# Mutations in a minibinder against a Streptomyces DUF1877 protein

A lone tryptophan stood out among the residues of the binding site on the target, a DUF1877 domain-containing protein from an unclassified Streptomyces. Around it, helices and loops presented a mixture of hydrophobic and basic side chains to a minibinder of 91 residues. All structures and binding outcomes described here were computed, and none was measured.

Target sequence: MNAYLQLRAVPPSALRNSATWLRKLFDDDDLAGDAVRDRMNRHRARNLDGHYGDHQLLYADAQVVLGGERVYPAGSKEPPFVVLTVAQATRVATFLTGSDFDDLWRPARAELLPRYGGAAEETRTRAAFASAHRELTAFYTATARHRNAVVKWLVP

Starting binder sequence: SEELDEEVEEQLKEVLKKYGYEYVPDDPLPDGVFTLKLNLDGEEEPVKIDIEKIPMTAIFLLEFLQMVVGYLSDDDPDLEFELEFEPSEDQ

The two are predicted to dock like this:
Amino acid sequence: MNAYLQLRAVPPSALRNSATWLRKLFDDDDLAGDAVRDRMNRHRARNLDGHYGDHQLLYADAQVVLGGERVYPAGSKEPPFVVLTVAQATRVATFLTGSDFDDLWRPARAELLPRYGGAAEETRTRAAFASAHRELTAFYTATARHRNAVVKWLVP
Amino acid sequence: SEELDEEVEEQLKEVLKKYGYEYVPDDPLPDGVFTLKLNLDGEEEPVKIDIEKIPMTAIFLLEFLQMVVGYLSDDDPDLEFELEFEPSEDQ
């Protein structure tokens, strides 16, 4: 199953609103020109390629990195979203910056490698997960620096 | 930064006060258009928020503006900004 995770830093008070409403606010072309929007989203928005569950195996000791409280928007047609408070996002940033990627990879590789072509593909597979880890670390570091919350959309 | 966050808050309170409104965090904002003017790469770039289209509380707008200024200032330490408010016509 290909789960696609979108992450967005949001104001702390945004967690009292629906994710659909917040997405409309931040994606509306009328709010800002391309220059402002592109600079904002450079560090405030992230897409995590690949299977959500596979990335979760790296973060067994910090399940909140990709998880959190699942909240279904009003109306059953919309995908669920996952929220992290400012405090939770800050703890994730601390965990990620303090982690050695090899310490995360080593226990997870036995389960991940069979899903991605086995040991023959390990160098390529590890590099992809390491790159995603660096992107998540940069995202959460910026989020914590600005004391923002996080909304995540799971797109099946 | 804490200094930029305080400046944004001061400007929001001032533009509300100009039209007789108080900043009350959990209150809905009055209808109208807030414009955040940004000096970005020598060009004035506006961010416009129409409260009638996107109703919000005062604290949400404050935090949104602080987020905009904060992320942009990471790449531009000389960033300057000015908040304006144009209330909707009376009904």

In the starting model, the binder's second helix ran across the site. Its Phe60 and Glu63 lay by the target's Pro11 and Ser13, with the phenylalanine also reaching Trp21. Further along, binder Met67, Val68, Tyr71 and Leu72 gathered around target Met40, while Asp74 and Asp75 paired with target arginines. Each mutant was built on the running best, initially this design, and compared with it.

## K48R

K48R ranked about level with the starting design, which remained the running best. Lys48, on the binder's second strand, had only grazed target Leu31, and the arginine found no lasting partner. Exchanging one long cation for another at the margin of the interface appeared to matter little.

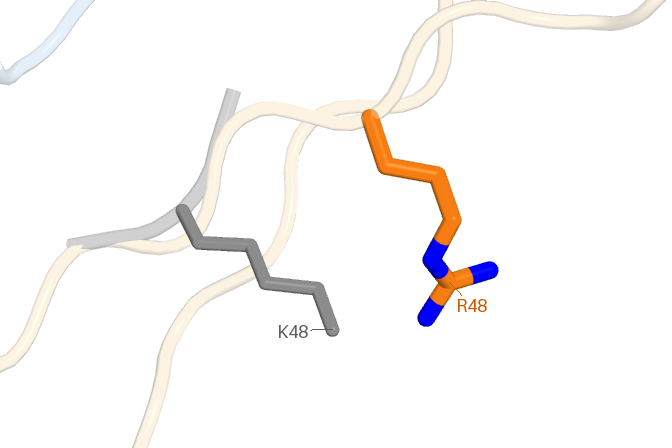
K48R, with the old binder overlaid on the new pose, the old side chain in gray and the new in orange; target residues, blue in the close-ups, are too distant to appear here. Dashes in these pictures mark polar contacts in a single prediction; a bond that most other predictions lack is treated as absent in the text.

## I54E + F60H

Computed binding went down with I54E + F60H. Binder loop residue Ile54 had brushed the target's Trp21 and Leu31, whereas glutamate formed a salt bridge with Lys24. On the binder's second helix, His60 retained target Trp21 but gave up the phenylalanine's contacts with Pro11, Ser13 and Ala14. Both mutations brought polar groups to a largely hydrophobic surface, a plausible cost that could not be assigned to either alone.

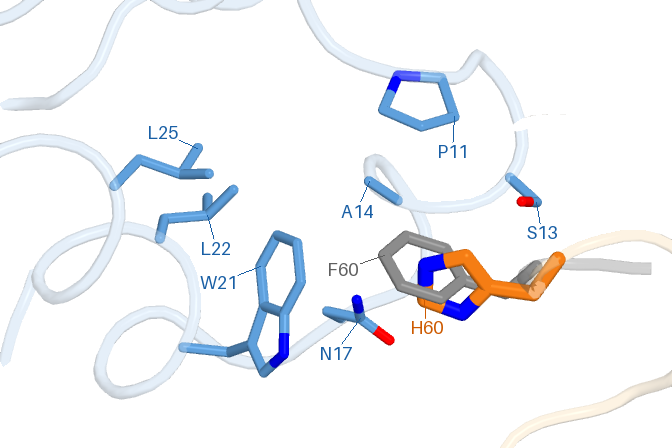
F60H among target residues including Pro11, Ser13, Ala14 and Trp21.

## Y71L

Y71L scored far below the running best. From the binder's second helix, Tyr71 had lain against the target's Met40, His43, Arg44 and His146; leucine reached only the last two. Binder Met67 also lost touch with target Met40. A shorter, branched side chain probably could not replace the broad face that the tyrosine ring offered to these residues.

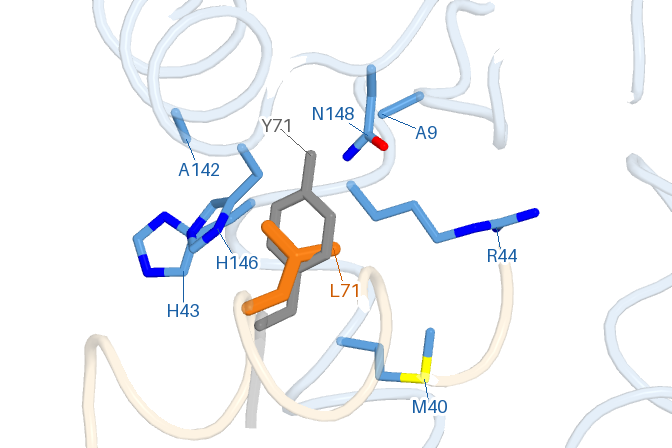
Y71L with target Met40, His43, Arg44, His146 and their neighbours.

## L72Y

The L72Y mutant ranked worse. Leu72, on the same binder helix, had nestled against the target's Val36, Arg39 and Met40, but tyrosine met only Arg39, and binder Leu40 lost its own contact with that arginine. The larger, rigid ring seemed a poor fit for a hydrophobic space that had accommodated leucine.

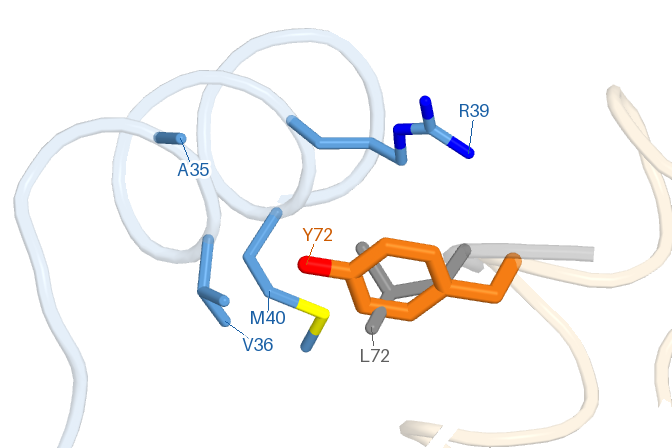
L72Y beside target Ala35, Val36, Arg39 and Met40.

## I54M + D90N

I54M + D90N ranked higher and became the running best. Where isoleucine had made only glancing contacts, Met54 settled against the target's Trp21, Lys24, Leu25 and Leu31. Binder Val47 gained contacts with target Ala32 and Val36, and the backbone of binder Lys53 hydrogen-bonded to target Lys24, although the salt bridge from binder Asp75 to target Arg42 disappeared.

Residue 90, near the binder's C terminus, had no persistent target contact in either form. A flexible methionine reaching into the hydrophobic patch was therefore the likelier explanation, but the mutations were never tested separately.

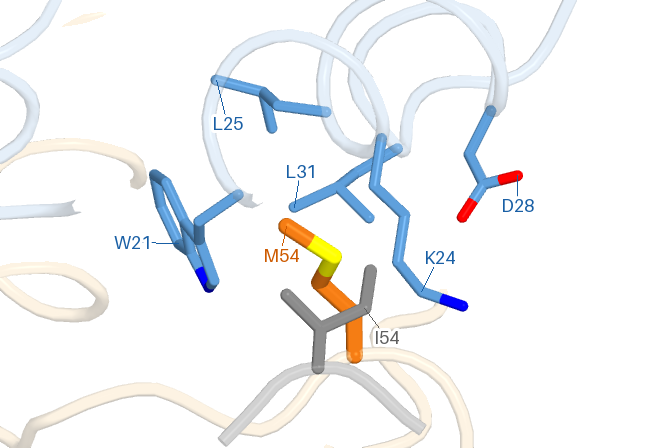
I54M with target Trp21, Lys24, Leu25, Asp28 and Leu31.

## G70I

With G70I, computed binding fell sharply. Gly70 in the binder's second helix had scarcely met target His146, and isoleucine now rested against it. No contact was lost, so the contacts did not explain the drop. One possibility was that a bulky, β-branched side chain left too little room for the helix to sit close to the target.

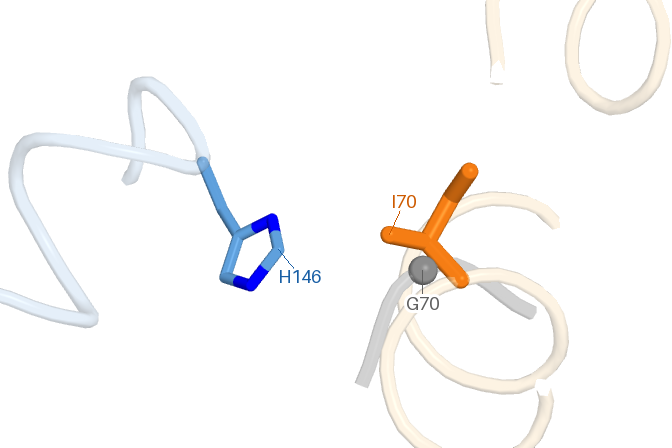
G70I next to target His146.

## I49V

I49V scored much the same as the running best and was not adopted. Valine, one carbon smaller, preserved the isoleucine's contact from the binder's second strand to target Leu31. That leucine gained a backbone hydrogen bond with binder Lys48 and lost its contact with binder Met54. Either β-branched residue apparently served this strand position.

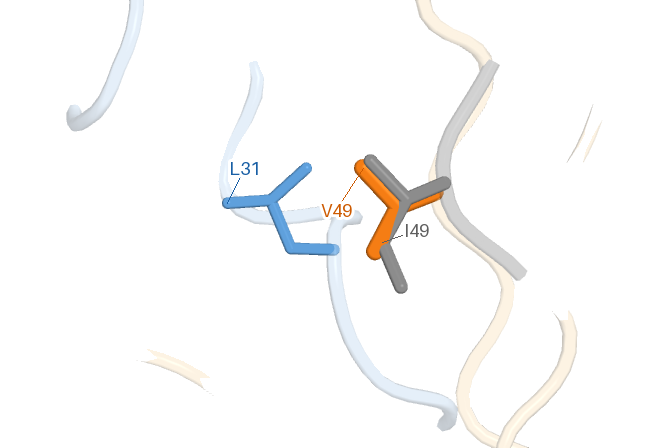
I49V beside target Leu31.

## E63I

E63I ranked far lower. Glu63, in the binder's second helix, had leaned on target Pro12 and hydrogen-bonded to Ser13, including its backbone. Isoleucine could form no such side-chain bonds and held no stable target contact. The binder also shifted on the target, parting binder Met54 from target Leu25 and breaking the salt bridge between binder Asp41 and target Arg39. The glutamate thus seemed to help fix the whole pose.

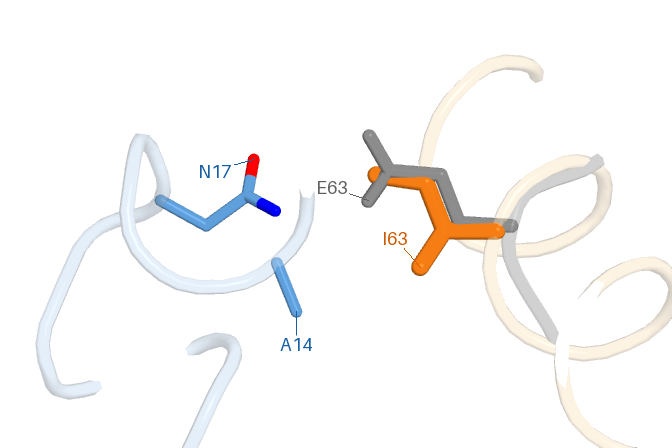
E63I near target Ala14 and Asn17, with the old binder overlaid on the new pose.

## D74Y

D74Y scored below the running best. Late in the binder's second helix, Asp74 had formed a salt bridge with target Arg145 and a hydrogen bond with His146. Tyrosine traded these for packing against target His43 and Arg145. Although binder Asp75 recovered its salt bridge to target Arg42, this basic corner appeared to prefer a carboxylate at position 74 to a neutral ring.

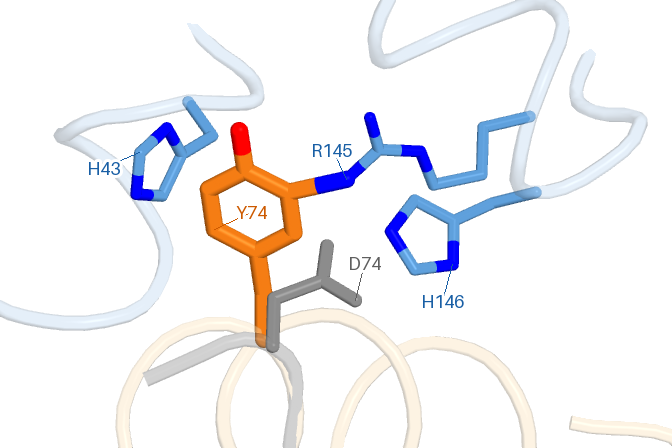
D74Y with target His43, Arg145 and His146.

## E63D + Y71W

The double mutant E63D + Y71W ranked much worse. Binder Asp63 kept the hydrogen bonds to target Ser13 and touched Pro11 as well as Pro12. Binder Trp71 retained the tyrosine's contacts in the running best, including a hydrogen bond to target Asn148, and added Ala9, Met40, Ala142 and Thr143.

These richer contacts gave no account of the result. The shorter acid or the bulkier ring might have strained the placement of the helix, but this mutant could not distinguish them.

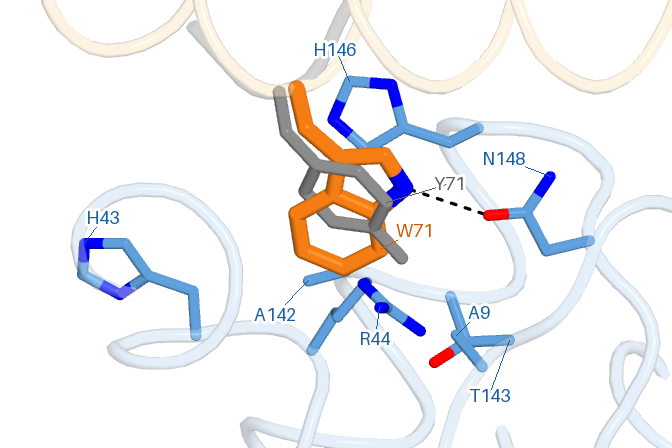
Y71W among target residues including His43, Arg44, Ala142, His146 and Asn148.

## L40Y

Computed binding was essentially unchanged by L40Y, and the running best stood. Leucine and tyrosine at this binder loop position both rested on target Arg39. The long side chain of arginine can support aliphatic or aromatic neighbours, which may explain the tolerance.

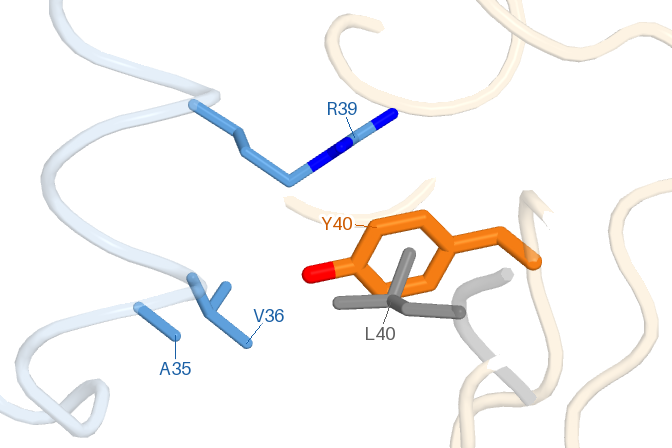
L40Y near target Ala35, Val36 and Arg39.

## L38Y + E45R

L38Y + E45R ranked lower. On the binder's first strand, Tyr38 touched target Val36 as leucine had. Binder loop residue Glu45 had skimmed target Ala35 and Val36, and arginine skimmed only Ala35. Further away, binder Phe60 lost target Leu25, Leu72 lost target Met40, and Tyr71 lost its hydrogen bond to target Asn148. The pair may have unsettled packing along the helix, although neither mutation could be singled out.

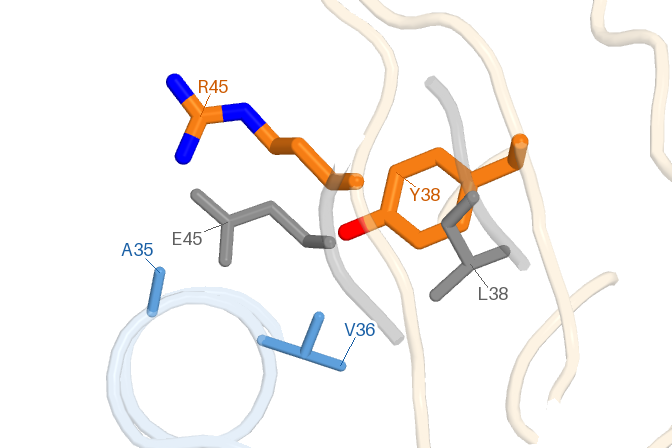
L38Y + E45R beside target Ala35 and Val36.

## E45D

Computed binding declined with E45D. The shorter acid gave up the faint contacts of binder Glu45 with target Ala35 and Val36. Binder Leu38 also left target Val36, and the salt bridge from binder Asp41 to target Arg39 gave way to a backbone hydrogen bond. Since the charge was conserved, a subtle rearrangement of the loop and adjoining strands seemed a reasonable explanation.

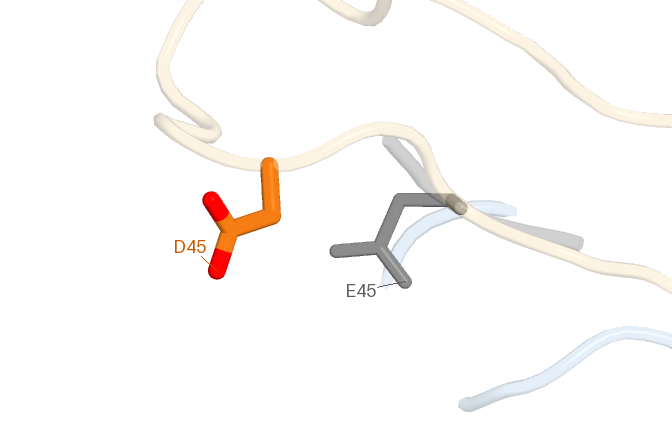
E45D, with the old binder overlaid on the new pose and no target residue near enough to be drawn.

## F64Y

F64Y scored above the running best and replaced it. In the binder's second helix, Phe64 had contacted the target's Pro11, Asp30 and Leu31; tyrosine kept Pro11 and Leu31. Binder Asp75 regained its salt bridge with target Arg42, while binder Tyr71 lost its hydrogen bond to target Asn148.

The contacts did not clearly explain the gain, since the new hydroxyl had no evident target partner and the same salt bridge had returned in lower-ranking mutants. A ring with a polar tip may simply have suited this spot better.

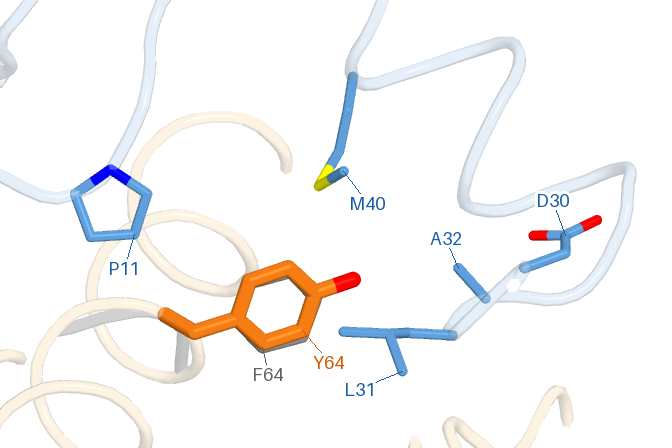
F64Y with target Pro11, Asp30, Leu31, Ala32 and Met40.

## K53W

K53W ranked worse. Binder loop residue Lys53 had only just reached target Lys24, whereas tryptophan lay against both Lys24 and Leu31. However, binder Met54 lost target Leu25, Val47 lost target Ala32, and Asp41 lost its salt bridge to target Arg39. The large indole may have won its contacts at the expense of packing already in place.

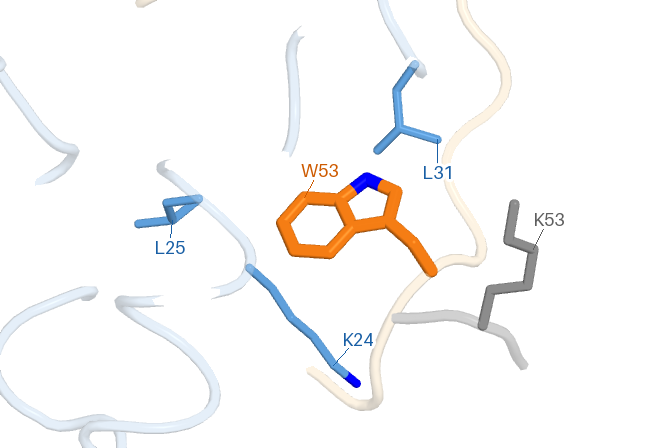
K53W beside target Lys24, Leu25 and Leu31.

## E63D

On its own, E63D lowered computed binding. Binder Asp63 reproduced the glutamate's packing on target Pro11 and Pro12 and its hydrogen bonds to Ser13, so the contacts did not reveal the cause. Being one methylene shorter, it perhaps made those bonds with poorer geometry. The decline was smaller than for E63D + Y71W, hinting that tryptophan had carried a cost of its own, though the two mutants had different backgrounds.

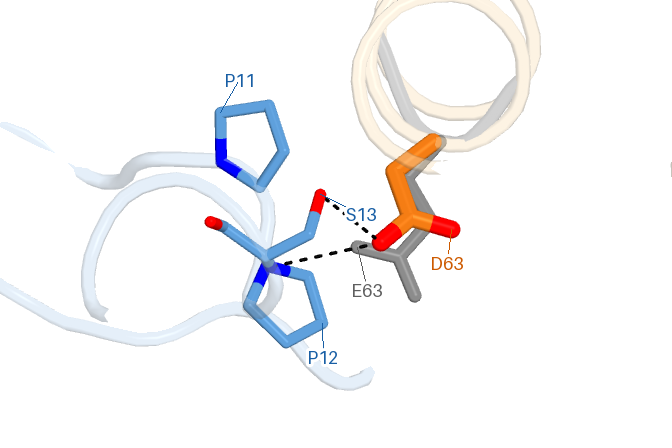
E63D with target Pro11, Pro12 and Ser13.

## F60L

F60L scored below the running best. Binder Leu60 still met the target's Pro11, Ser13, Ala14 and Trp21, but lacked the phenylalanine's contact with Leu25 and its backbone hydrogen bond to Ser13. Binder Ile59 also lost target Ser13. Together with the earlier histidine mutant, this suggested that the position needed both the reach and the hydrophobicity of a phenyl ring.

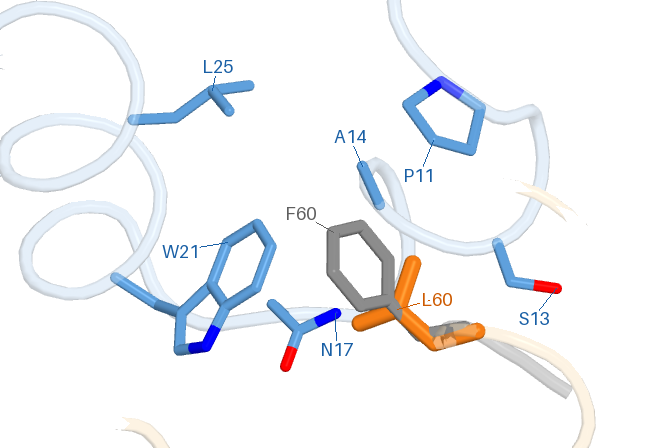
F60L among target residues including Pro11, Ser13, Trp21 and Leu25.

## P46T + F60D

The P46T + F60D mutant ranked lower. Binder loop residue Pro46 had made no consistent target contact, and threonine merely brushed the target's Leu31, Ala32, Gly33 and Val36. Binder Asp60 hydrogen-bonded to target Ser13 and Asn17 and still touched Trp21, but relinquished Pro11, Ala14 and Leu25. Binder Tyr64 also came away from target Pro11 and Leu31. Lost hydrophobic packing would fit the other mutations at position 60, though removing the proline could have contributed.

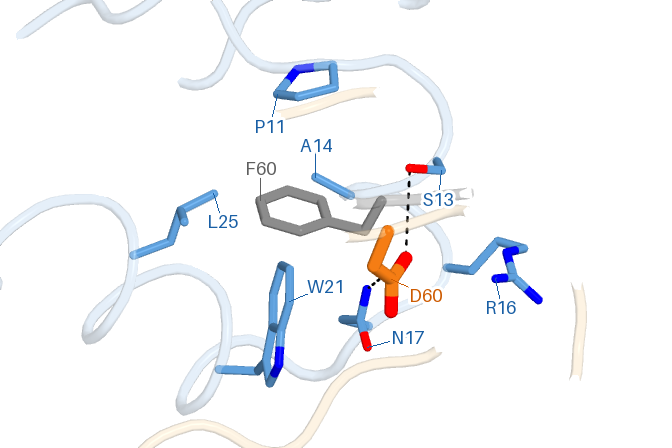
F60D among target residues including Pro11, Ser13, Asn17, Trp21 and Leu25.

## The overall best design

The best design carried I54M, D90N and F64Y. It ranked far above the starting design, and its interface was predicted with confidence.

Final binder sequence: SEELDEEVEEQLKEVLKKYGYEYVPDDPLPDGVFTLKLNLDGEEEPVKIDIEKMPMTAIFLLEYLQMVVGYLSDDDPDLEFELEFEPSENQ

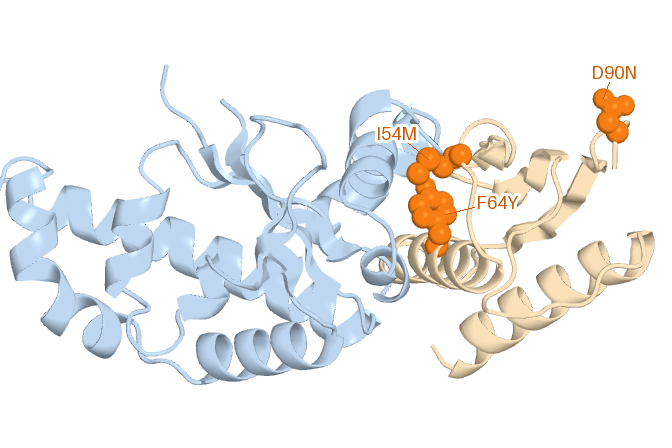
The final complex, with the target in pale blue, the binder in pale orange and the side chains that differ from the start as orange spheres.

## What the predictions favored at this site

The binder's second helix carried most of the modelled interface. Near the target's Pro11 and Trp21, the predictions favored phenylalanine at binder position 60 and tyrosine at 64, with a full-length glutamate at 63 to bond to target Ser13. Further along, they favored glycine at 70, tyrosine at 71 against target His43, Arg44 and His146, leucine at 72, and aspartate at 74 facing target Arg145. Binder Met67 and Val68 also packed on the target but were never varied. Outside the helix, methionine at 54 appeared to suit the patch around target Trp21 and Leu25, although it was only tested alongside D90N.

Binder positions 40, 48 and 49 tolerated the mutations tried, without gain. The predictions disfavored smaller or polar residues at 60, a shortened acid at 45 or 63, the loss of the carboxylate at 63 or 74, leucine at 71, and added bulk at 53, 70 or 72. Additional contacts were no guarantee of better computed binding, and both improving mutants kept a similar chemistry at each interface position they changed.